# A nanobody interface with the FDX-ACB domain of a phenylalanine–tRNA ligase

An exposed β-strand offers backbone hydrogen bonds, but a binder that uses them must also accommodate the neighbouring side chains. On the FDX-ACB domain of the phenylalanine–tRNA ligase beta subunit from Chlamydia trachomatis serovar D, such a strand lay between a helix and a small polar loop, amid both acidic and hydrophobic residues. All structures and binding effects described here, however plausible, were computed rather than measured.

Target sequence: PIYPASSRDITITIDRDLPADLVRRELLSFESKWLESVHIVSVYQGRDSASQSKNVSLRMVFRDHERTLSGQEIEEEYERLTALLDKKLANIGQGNS

Starting nanobody (VHH): EVQLVESGGGLVQPGGSLRLSCAASGFTFSTRFLSWVRQAPGKGLEWIGEIGWSGGTSYNPSLKSLVTISRDNSKNTLYLQMNSLRAEDTATYYCTAKEGITPGLEPAMVYWGQGTTVTVSS

Backbone model:
């Protein structure tokens, strides 16, 4: 039987010149039993063209093939993956030289 | 706990230069957008400029020739260099940091320091 997926959204602020797809690819690159897919929901840059940042909103879809995941399990994996993303993006910033 | 602590303020003479620092802790400094904002006595907030995590800067056009923003990720410190100071530059100077990752679709939170006061007077 097919078990239900659950999604969690996340918004990340990145340099306006970095591709939004970078974030999606990095999330999918982490080892995860339950993260099935990541979709870009929106890319929003403020009305002030002087800003150096943009917001990328992503939808993370979680599923296990053998059972329904609990909300707690999803929140824990979500937090783990977002911490990994934060660390990975920090290393990209440090590579500026 | 996010903390931003400005320092380097004080009394300077007109025409002088001053470098302000903002020490940051409680978050991953290298992935945050950082800015400087000032507030002159009796006036509103004036945005000075912003620096992205890859080092790109953007400045208030009226201040662009007078200020330089930089960051040192190894020291978790943001800097504001100010030159050719005048009485109108008297203000409290704040650093800010924009949160890099926010649950859901909500806008990023902005954290503020307590400010450091610069007085330009002879």
């Amino acid at each position: 039987p097919i078990y239900p997926a659950s999604s969690r959204d996340i918004t990340i602020t990145i340099d306006r010149d970095l591709p939004a797809d970078l974030v999606r690819r990095e999330l999918l690159s982490f080892e995860s039993k339950w993260l099935e897919s990541v979709h870009i929901v929106s890319v929003y840059q403020g009305r002030d063209s002087a800003s150096q940042s943009k917001n990328v909103s992503l939808r993370m879809v979680f599923r296990d093939h053998e059972r329904t995941l609990s909300g707690q399990e999803i929140e824990e994996e979500y937090e783990r993956l977002t911490a990994l993303l934060d660390k990975k993006l920090a290393n990209i910033g440090q590579g500026n030289s | 706990e996010v903390q931003l602590v400005e320092s380097g303020g004080g009394l300077v003479q007109p025409g002088g230069s001053l470098r302000l620092s903002c020490a940051a802790s409680g978050f991953t400094f290298s992935t945050r957008f950082l800015s400087w904002v000032r507030q002159a006595p009796g006036k509103g907030l004036e945005w000075i400029g912003e620096i992205g995590w890859s080092g790109g800067t953007s400045y208030n056009p009226s201040l662009k020739s007078l200020v330089t923003i930089s960051r040192d990720n190894s020291k978790n410190t943001l800097y504001l260099q100010m030159n050719s100071l005048r009485a109108e530059d008297t203000a409290t100077y704040y650093c800010t940091a924009k949160e890099g990752i926010t649950p859901g679709l909500e806008p990023a939170m902005v954290y503020w320091g307590q400010g450091t006061t610069v007085t330009v007077s002879s």

Numbering is sequential along each chain rather than by an antibody scheme, and residues belong to the binder unless labelled as the target's. In the starting model, the CDR3 backbone paired with target D9, T11 and T13 on the strand. CDR1 engaged target D86 on the helix, while CDR2 reached target D15 and the target loop at A50–Q52. Each trial made replacements in the best design so far, termed the reference, and was compared with it.

## The rim of the interface

In trial 1, S30Q with T57Q was expected to leave the complex about as stable as before. Position 30 only grazed target A90 and Q94 with either side chain. Position 57 lost its backbone hydrogen bond to target Q52 at no evident net cost, suggesting a tolerant periphery. Neither replacement was kept.

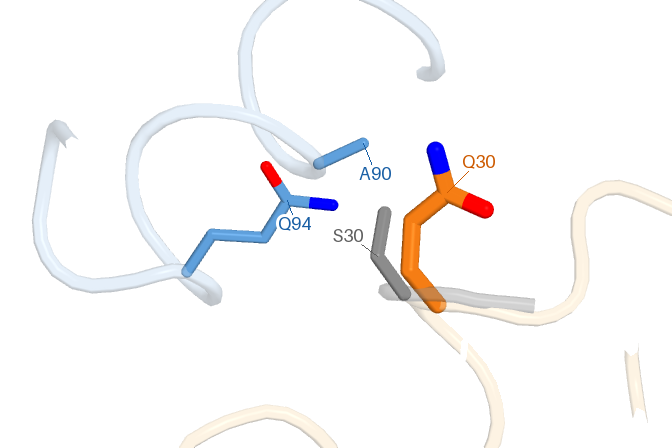
S30Q beside target A90 and Q94, with the old side chain in gray, the new one in orange and target residues in blue. In every panel, a dashed line is a polar contact in that particular model; the description keeps to bonds found in a majority of the models.

In the G56Q/P103I variant of trial 2, predicted binding was about as strong as in the reference. Q56 remained marginal, whereas I103 packed against target Y78, which proline had only brushed. W53 meanwhile exchanged target L89 for target I92. The added hydrophobic contact brought no clear net benefit, and the reference stood.

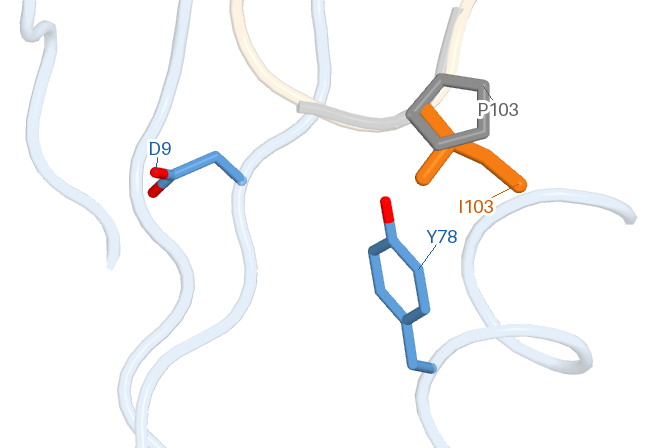
P103I with target D9 and Y78.

## The strand and its flanks

In trial 3, T31E with F33N likely made the nanobody a looser binder. T31 had hydrogen-bonded to target D86, and F33 had rested against target T13, I14, D15, Q52 and S53. The variant could not be placed reliably, so its contacts were unknown. Glutamate may have been repelled by target D86, or asparagine may have offered too little nonpolar surface. Both were discarded.

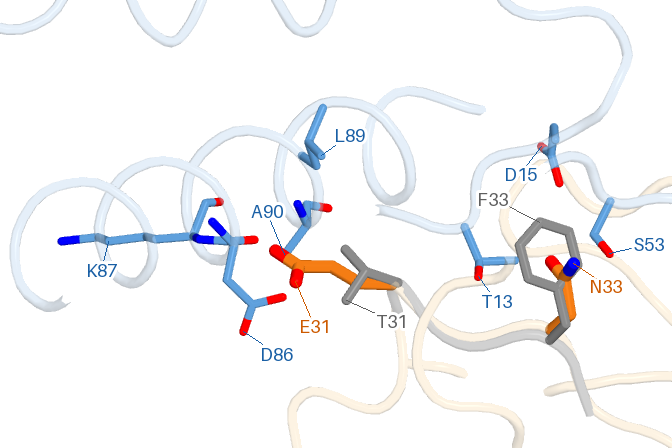
F33N and T31E overlaid on the reference pose, with target residues including T13, D15, S53 and D86.

Relative to the reference, K98F with G100N (trial 4) weakened the computed association and was rejected. K98 had hydrogen-bonded to target S53, and the G100 backbone had paired with that of target T13. No dependable pose emerged. Phenylalanine cannot supply lysine's side-chain hydrogen bond, and asparagine may have crowded the strand pairing.

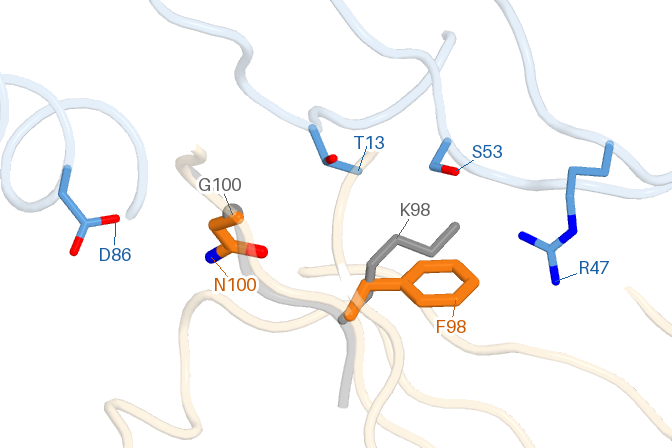
G100N and K98F with target T13, R47, S53 and D86.

S58D with G104K, in trial 5, produced looser predicted binding and was dropped. S58 had hydrogen-bonded to the backbone of target A50, and G104 had made backbone hydrogen bonds with target D9 and T11. The new geometry was uncertain, but aspartate lacks serine's hydroxyl donor, and lysine may have disfavoured a backbone shape accessible to glycine.

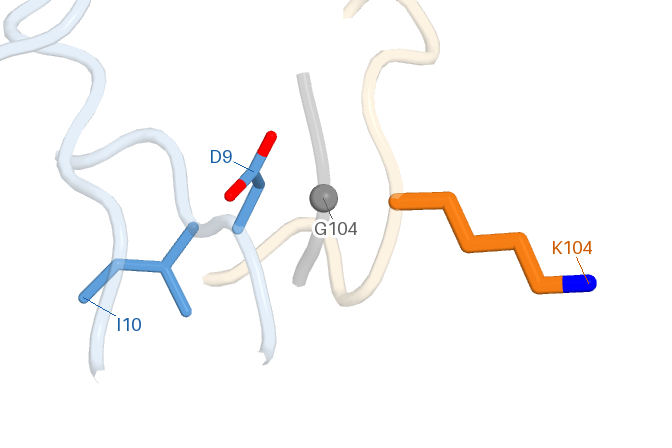
G104K with target D9 and I10.

Trial 6 concerned T31S with T57A. The pair made little difference to modelled binding and was not kept. Position 31 lost its hydrogen bond to target D86 but lay against target L89 and A90, while position 57 lost its backbone bond to target Q52. New contacts nearby may have compensated, including a hydrogen bond from S30 to the backbone of target A90.

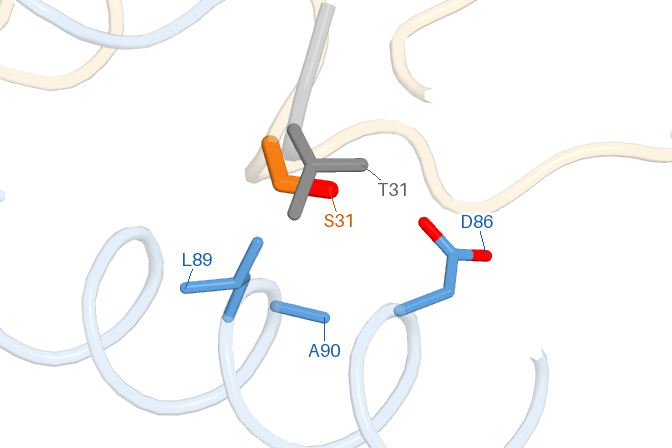
T31S with target D86, L89 and A90.

## The surface around target D15

In trial 7, W53L with S54D was expected to weaken the complex, and the reference was retained. W53 had covered target I14, L18 and L89, while S54 had hydrogen-bonded to target D15. Although no trustworthy pose was obtained, placing one carboxylate beside another offered a plausible explanation.

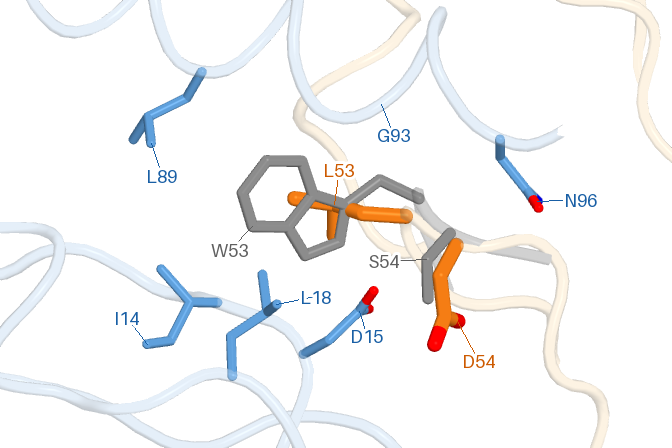
W53L and S54D overlaid on the reference pose, with target residues including I14, D15, L18 and L89.

In the F33I/W53L variant of trial 8, predicted binding was stronger than in the reference. I33 kept a narrower footprint, on target D15 and S53. L53 contacted target I14 and D15 and formed a backbone hydrogen bond to the latter, while S58 gained a hydrogen bond to target Q52. Smaller aliphatic side chains may have let the backbone approach more closely. Leucine was thus acceptable at position 53, at least alongside I33, which cast suspicion on S54D in trial 7. This variant became the reference.

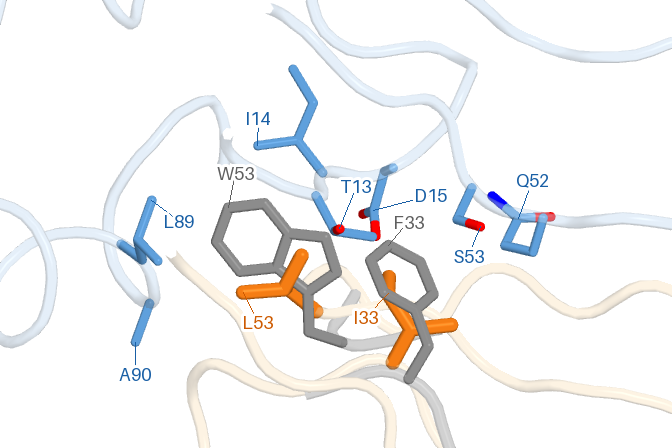
W53L and F33I with target residues including I14, D15, S53 and L89.

## The target loop and the CDR3 pairing

In trial 9, S58Y with K98L likely made the nanobody a far looser binder. S58 had hydrogen-bonded to target A50 and Q52, and K98 to target S53. The variant had no well-defined placement. Tyrosine was perhaps too large to sit against the loop, and leucine removed a polar tip. Neither was retained.

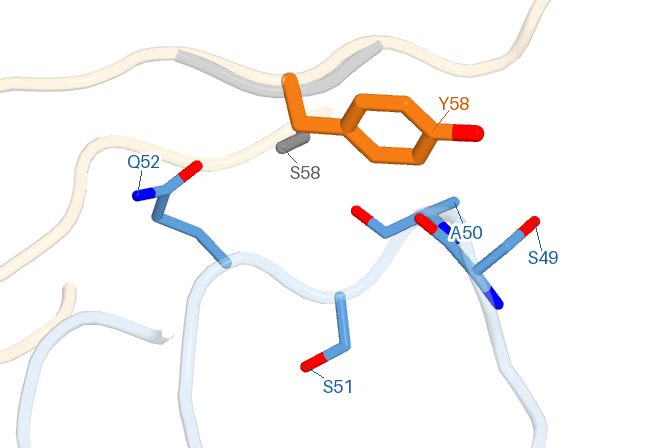
S58Y overlaid on the reference pose, with target S49, A50, S51 and Q52.

Relative to the reference, G56S with G100N (trial 10) greatly weakened the modelled association and was rejected. G56 had only skimmed target Q52, whereas G100 had paired with target T13. As in trial 4, a variant carrying N100 could not be positioned reliably, which implicated the asparagine without isolating it.

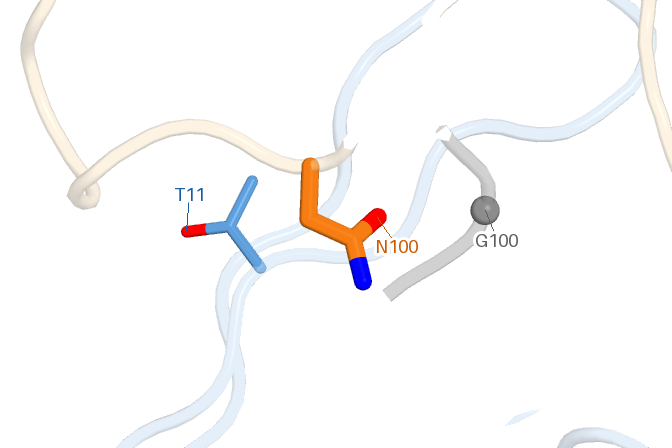
G100N overlaid on the reference pose, with target T11.

G100A with L105N, in trial 11, produced tighter predicted binding. A100 preserved the backbone pairing with target T13, so glycine was not required there. N105 gave up leucine's packing against target D9 and only brushed target T11 and S57. Elsewhere, I101 gained contact with target T82, and E50 a hydrogen bond to target S51. Alanine may have steadied CDR3, although the two contributions could not be separated. Both entered the reference.

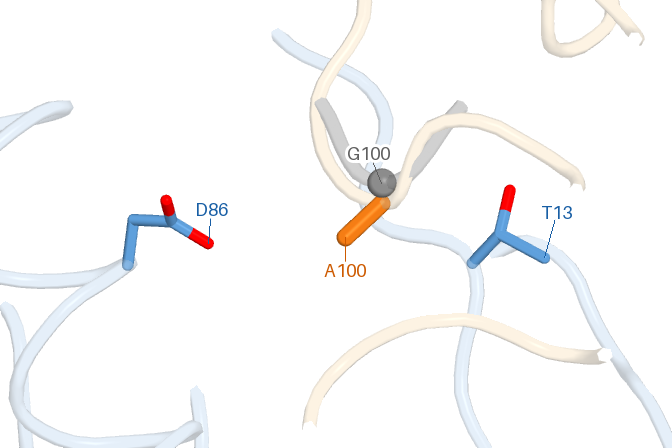
G100A with target T13 and D86.

Trial 12 combined L53V with S58D. The pair severely impaired computed binding and was discarded. L53 had engaged target D15 through packing and a backbone hydrogen bond, while S58 had bonded to target A50 and Q52. The resulting pose was unreliable. Aspartate again removed the hydroxyl at position 58, and the shorter, β-branched valine may have fitted less well than leucine.

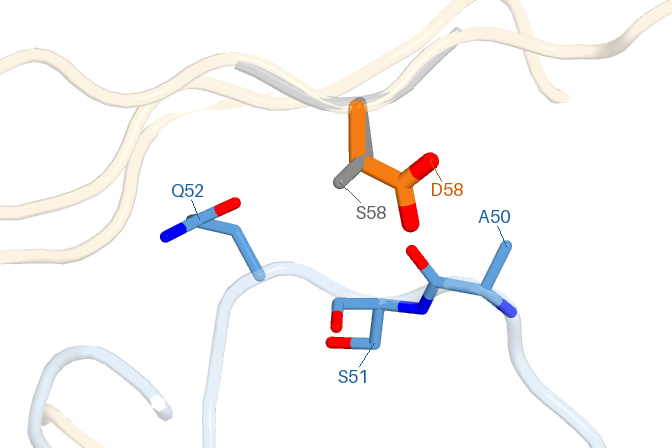
S58D overlaid on the reference pose, with target A50, S51 and Q52.

In trial 13, S58T with A100H was expected to weaken the complex. T58 lay against the target loop and still hydrogen-bonded to target Q52, but lost the bond to the backbone of target A50. H100 kept the strand pairing and added a hydrogen bond to target D86, while I101 lost contact with target L85. The losses apparently outweighed the new bond, and the reference stood.

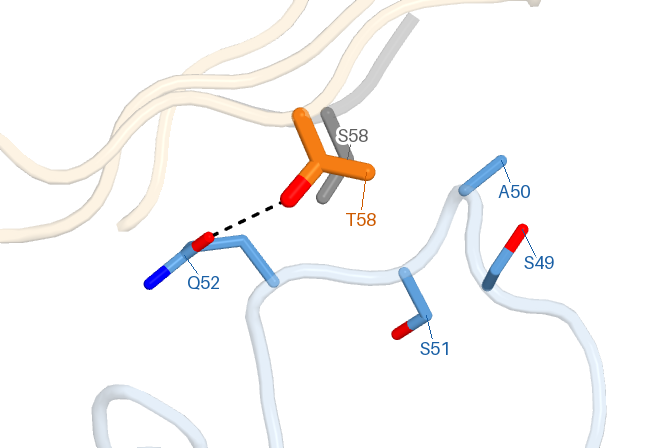
S58T with target S49, A50, S51 and Q52.

## The strand end and the helix

In the I33Y/N105Y variant of trial 14, predicted binding was far weaker than in the reference. I33 had fitted against target D15 and S53, whereas N105 had been peripheral. No credible pose was found. Restoring an aromatic ring at position 33 may have crowded that surface, though Y105 could also have contributed. Both were dropped.

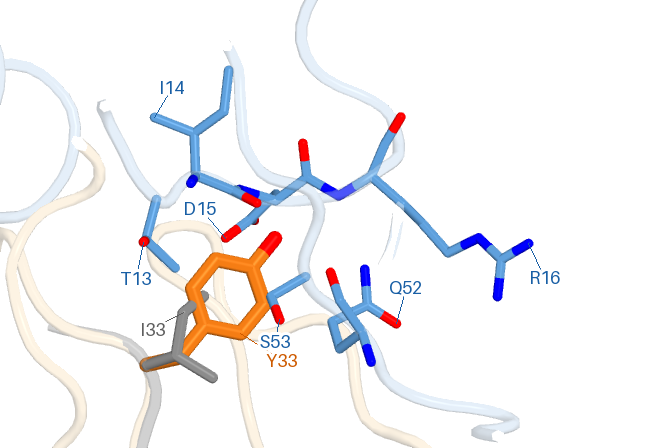
I33Y overlaid on the reference pose, with target residues including I14, D15, Q52 and S53.

In trial 15, G52T with S54V likely made the nanobody a much looser binder, and neither was kept. G52 had lightly touched target D15 and Q52, and S54 had hydrogen-bonded to target D15 through both backbone and side chain. The new contacts could not be established. Valine removed the hydroxyl, and threonine may have obstructed the approach of CDR2.

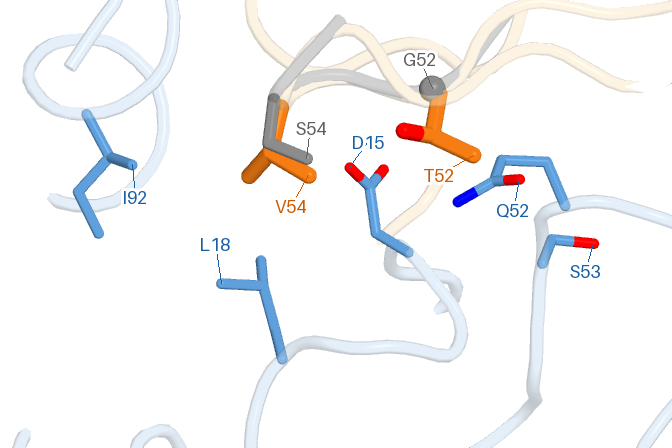
S54V and G52T overlaid on the reference pose, with target residues including D15, L18 and Q52.

Relative to the reference, T31S with E106Y (trial 16) strengthened the predicted association, and both were adopted. Like threonine, S31 hydrogen-bonded to target D86 and contacted target L89 and A90. Position 106 remained in glancing contact with target T11. These local contacts did not explain the gain. Elsewhere, I33 reached target I14 and L53 reached target L89, while E50 lost packing against target S51 and a hydrogen bond to the backbone of target S53. A subtle repositioning was possible, but neither replacement could be credited alone.

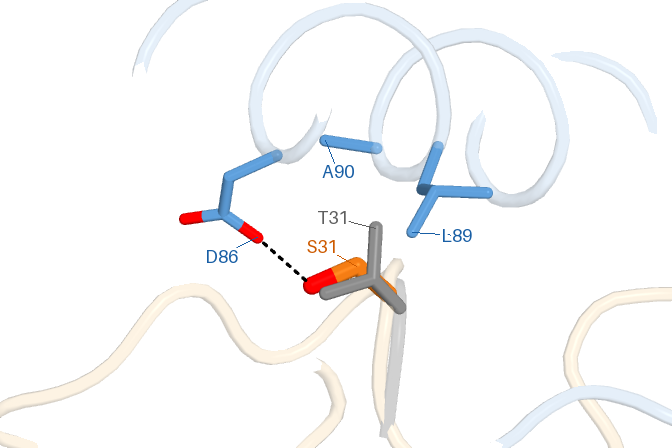
T31S with target D86, L89 and A90.

## The interface as a whole

The trial 16 variant was the best design overall and was predicted to bind far better than the starting nanobody. It carried T31S, F33I, W53L, G100A, L105N and E106Y.

Final sequence: EVQLVESGGGLVQPGGSLRLSCAASGFTFSSRILSWVRQAPGKGLEWIGEIGLSGGTSYNPSLKSLVTISRDNSKNTLYLQMNSLRAEDTATYYCTAKEAITPGNYPAMVYWGQGTTVTVSS

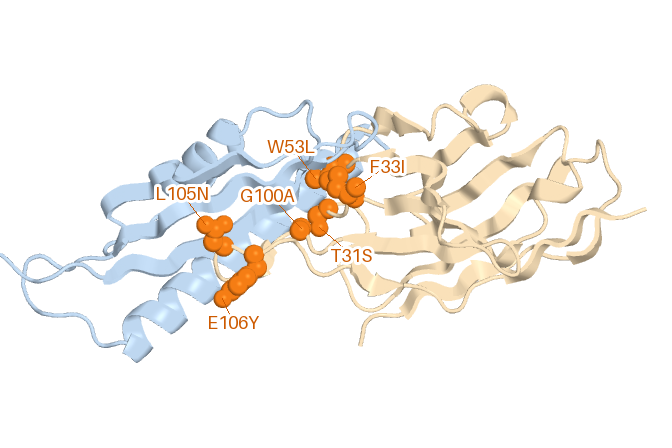
The whole final complex, with the target in pale blue, the binder in pale orange and side chains that differ from the start as orange spheres.

The predictions favoured a binder that paired with the target strand through the backbone of positions 100, 102 and 104, with a small residue such as alanine at 100 and glycine retained at 104. Hydrophobic I101 bridged target I10 and I12 and the target helix. Target D86 was met by hydroxyls at 28 and 31 and a salt bridge from R32. Around target D15, the favoured arrangement was aliphatic I33 and L53, glycine at 52 and serine at 54. E50, S58 and K98 supplied hydrogen bonds along target A50–S53.

Because replacements came in pairs, individual liabilities remained inferences. The predictions disfavoured variants with new acids at 31, 54 or 58, asparagine or tyrosine at 33, β-branched residues at 52–54, a hydrophobic residue at 98, or asparagine or histidine at 100. Every variant that replaced S58, even with threonine, was predicted to bind less well, whereas the replacements tried at rim positions 30, 57 and 103 were tolerated without evident benefit.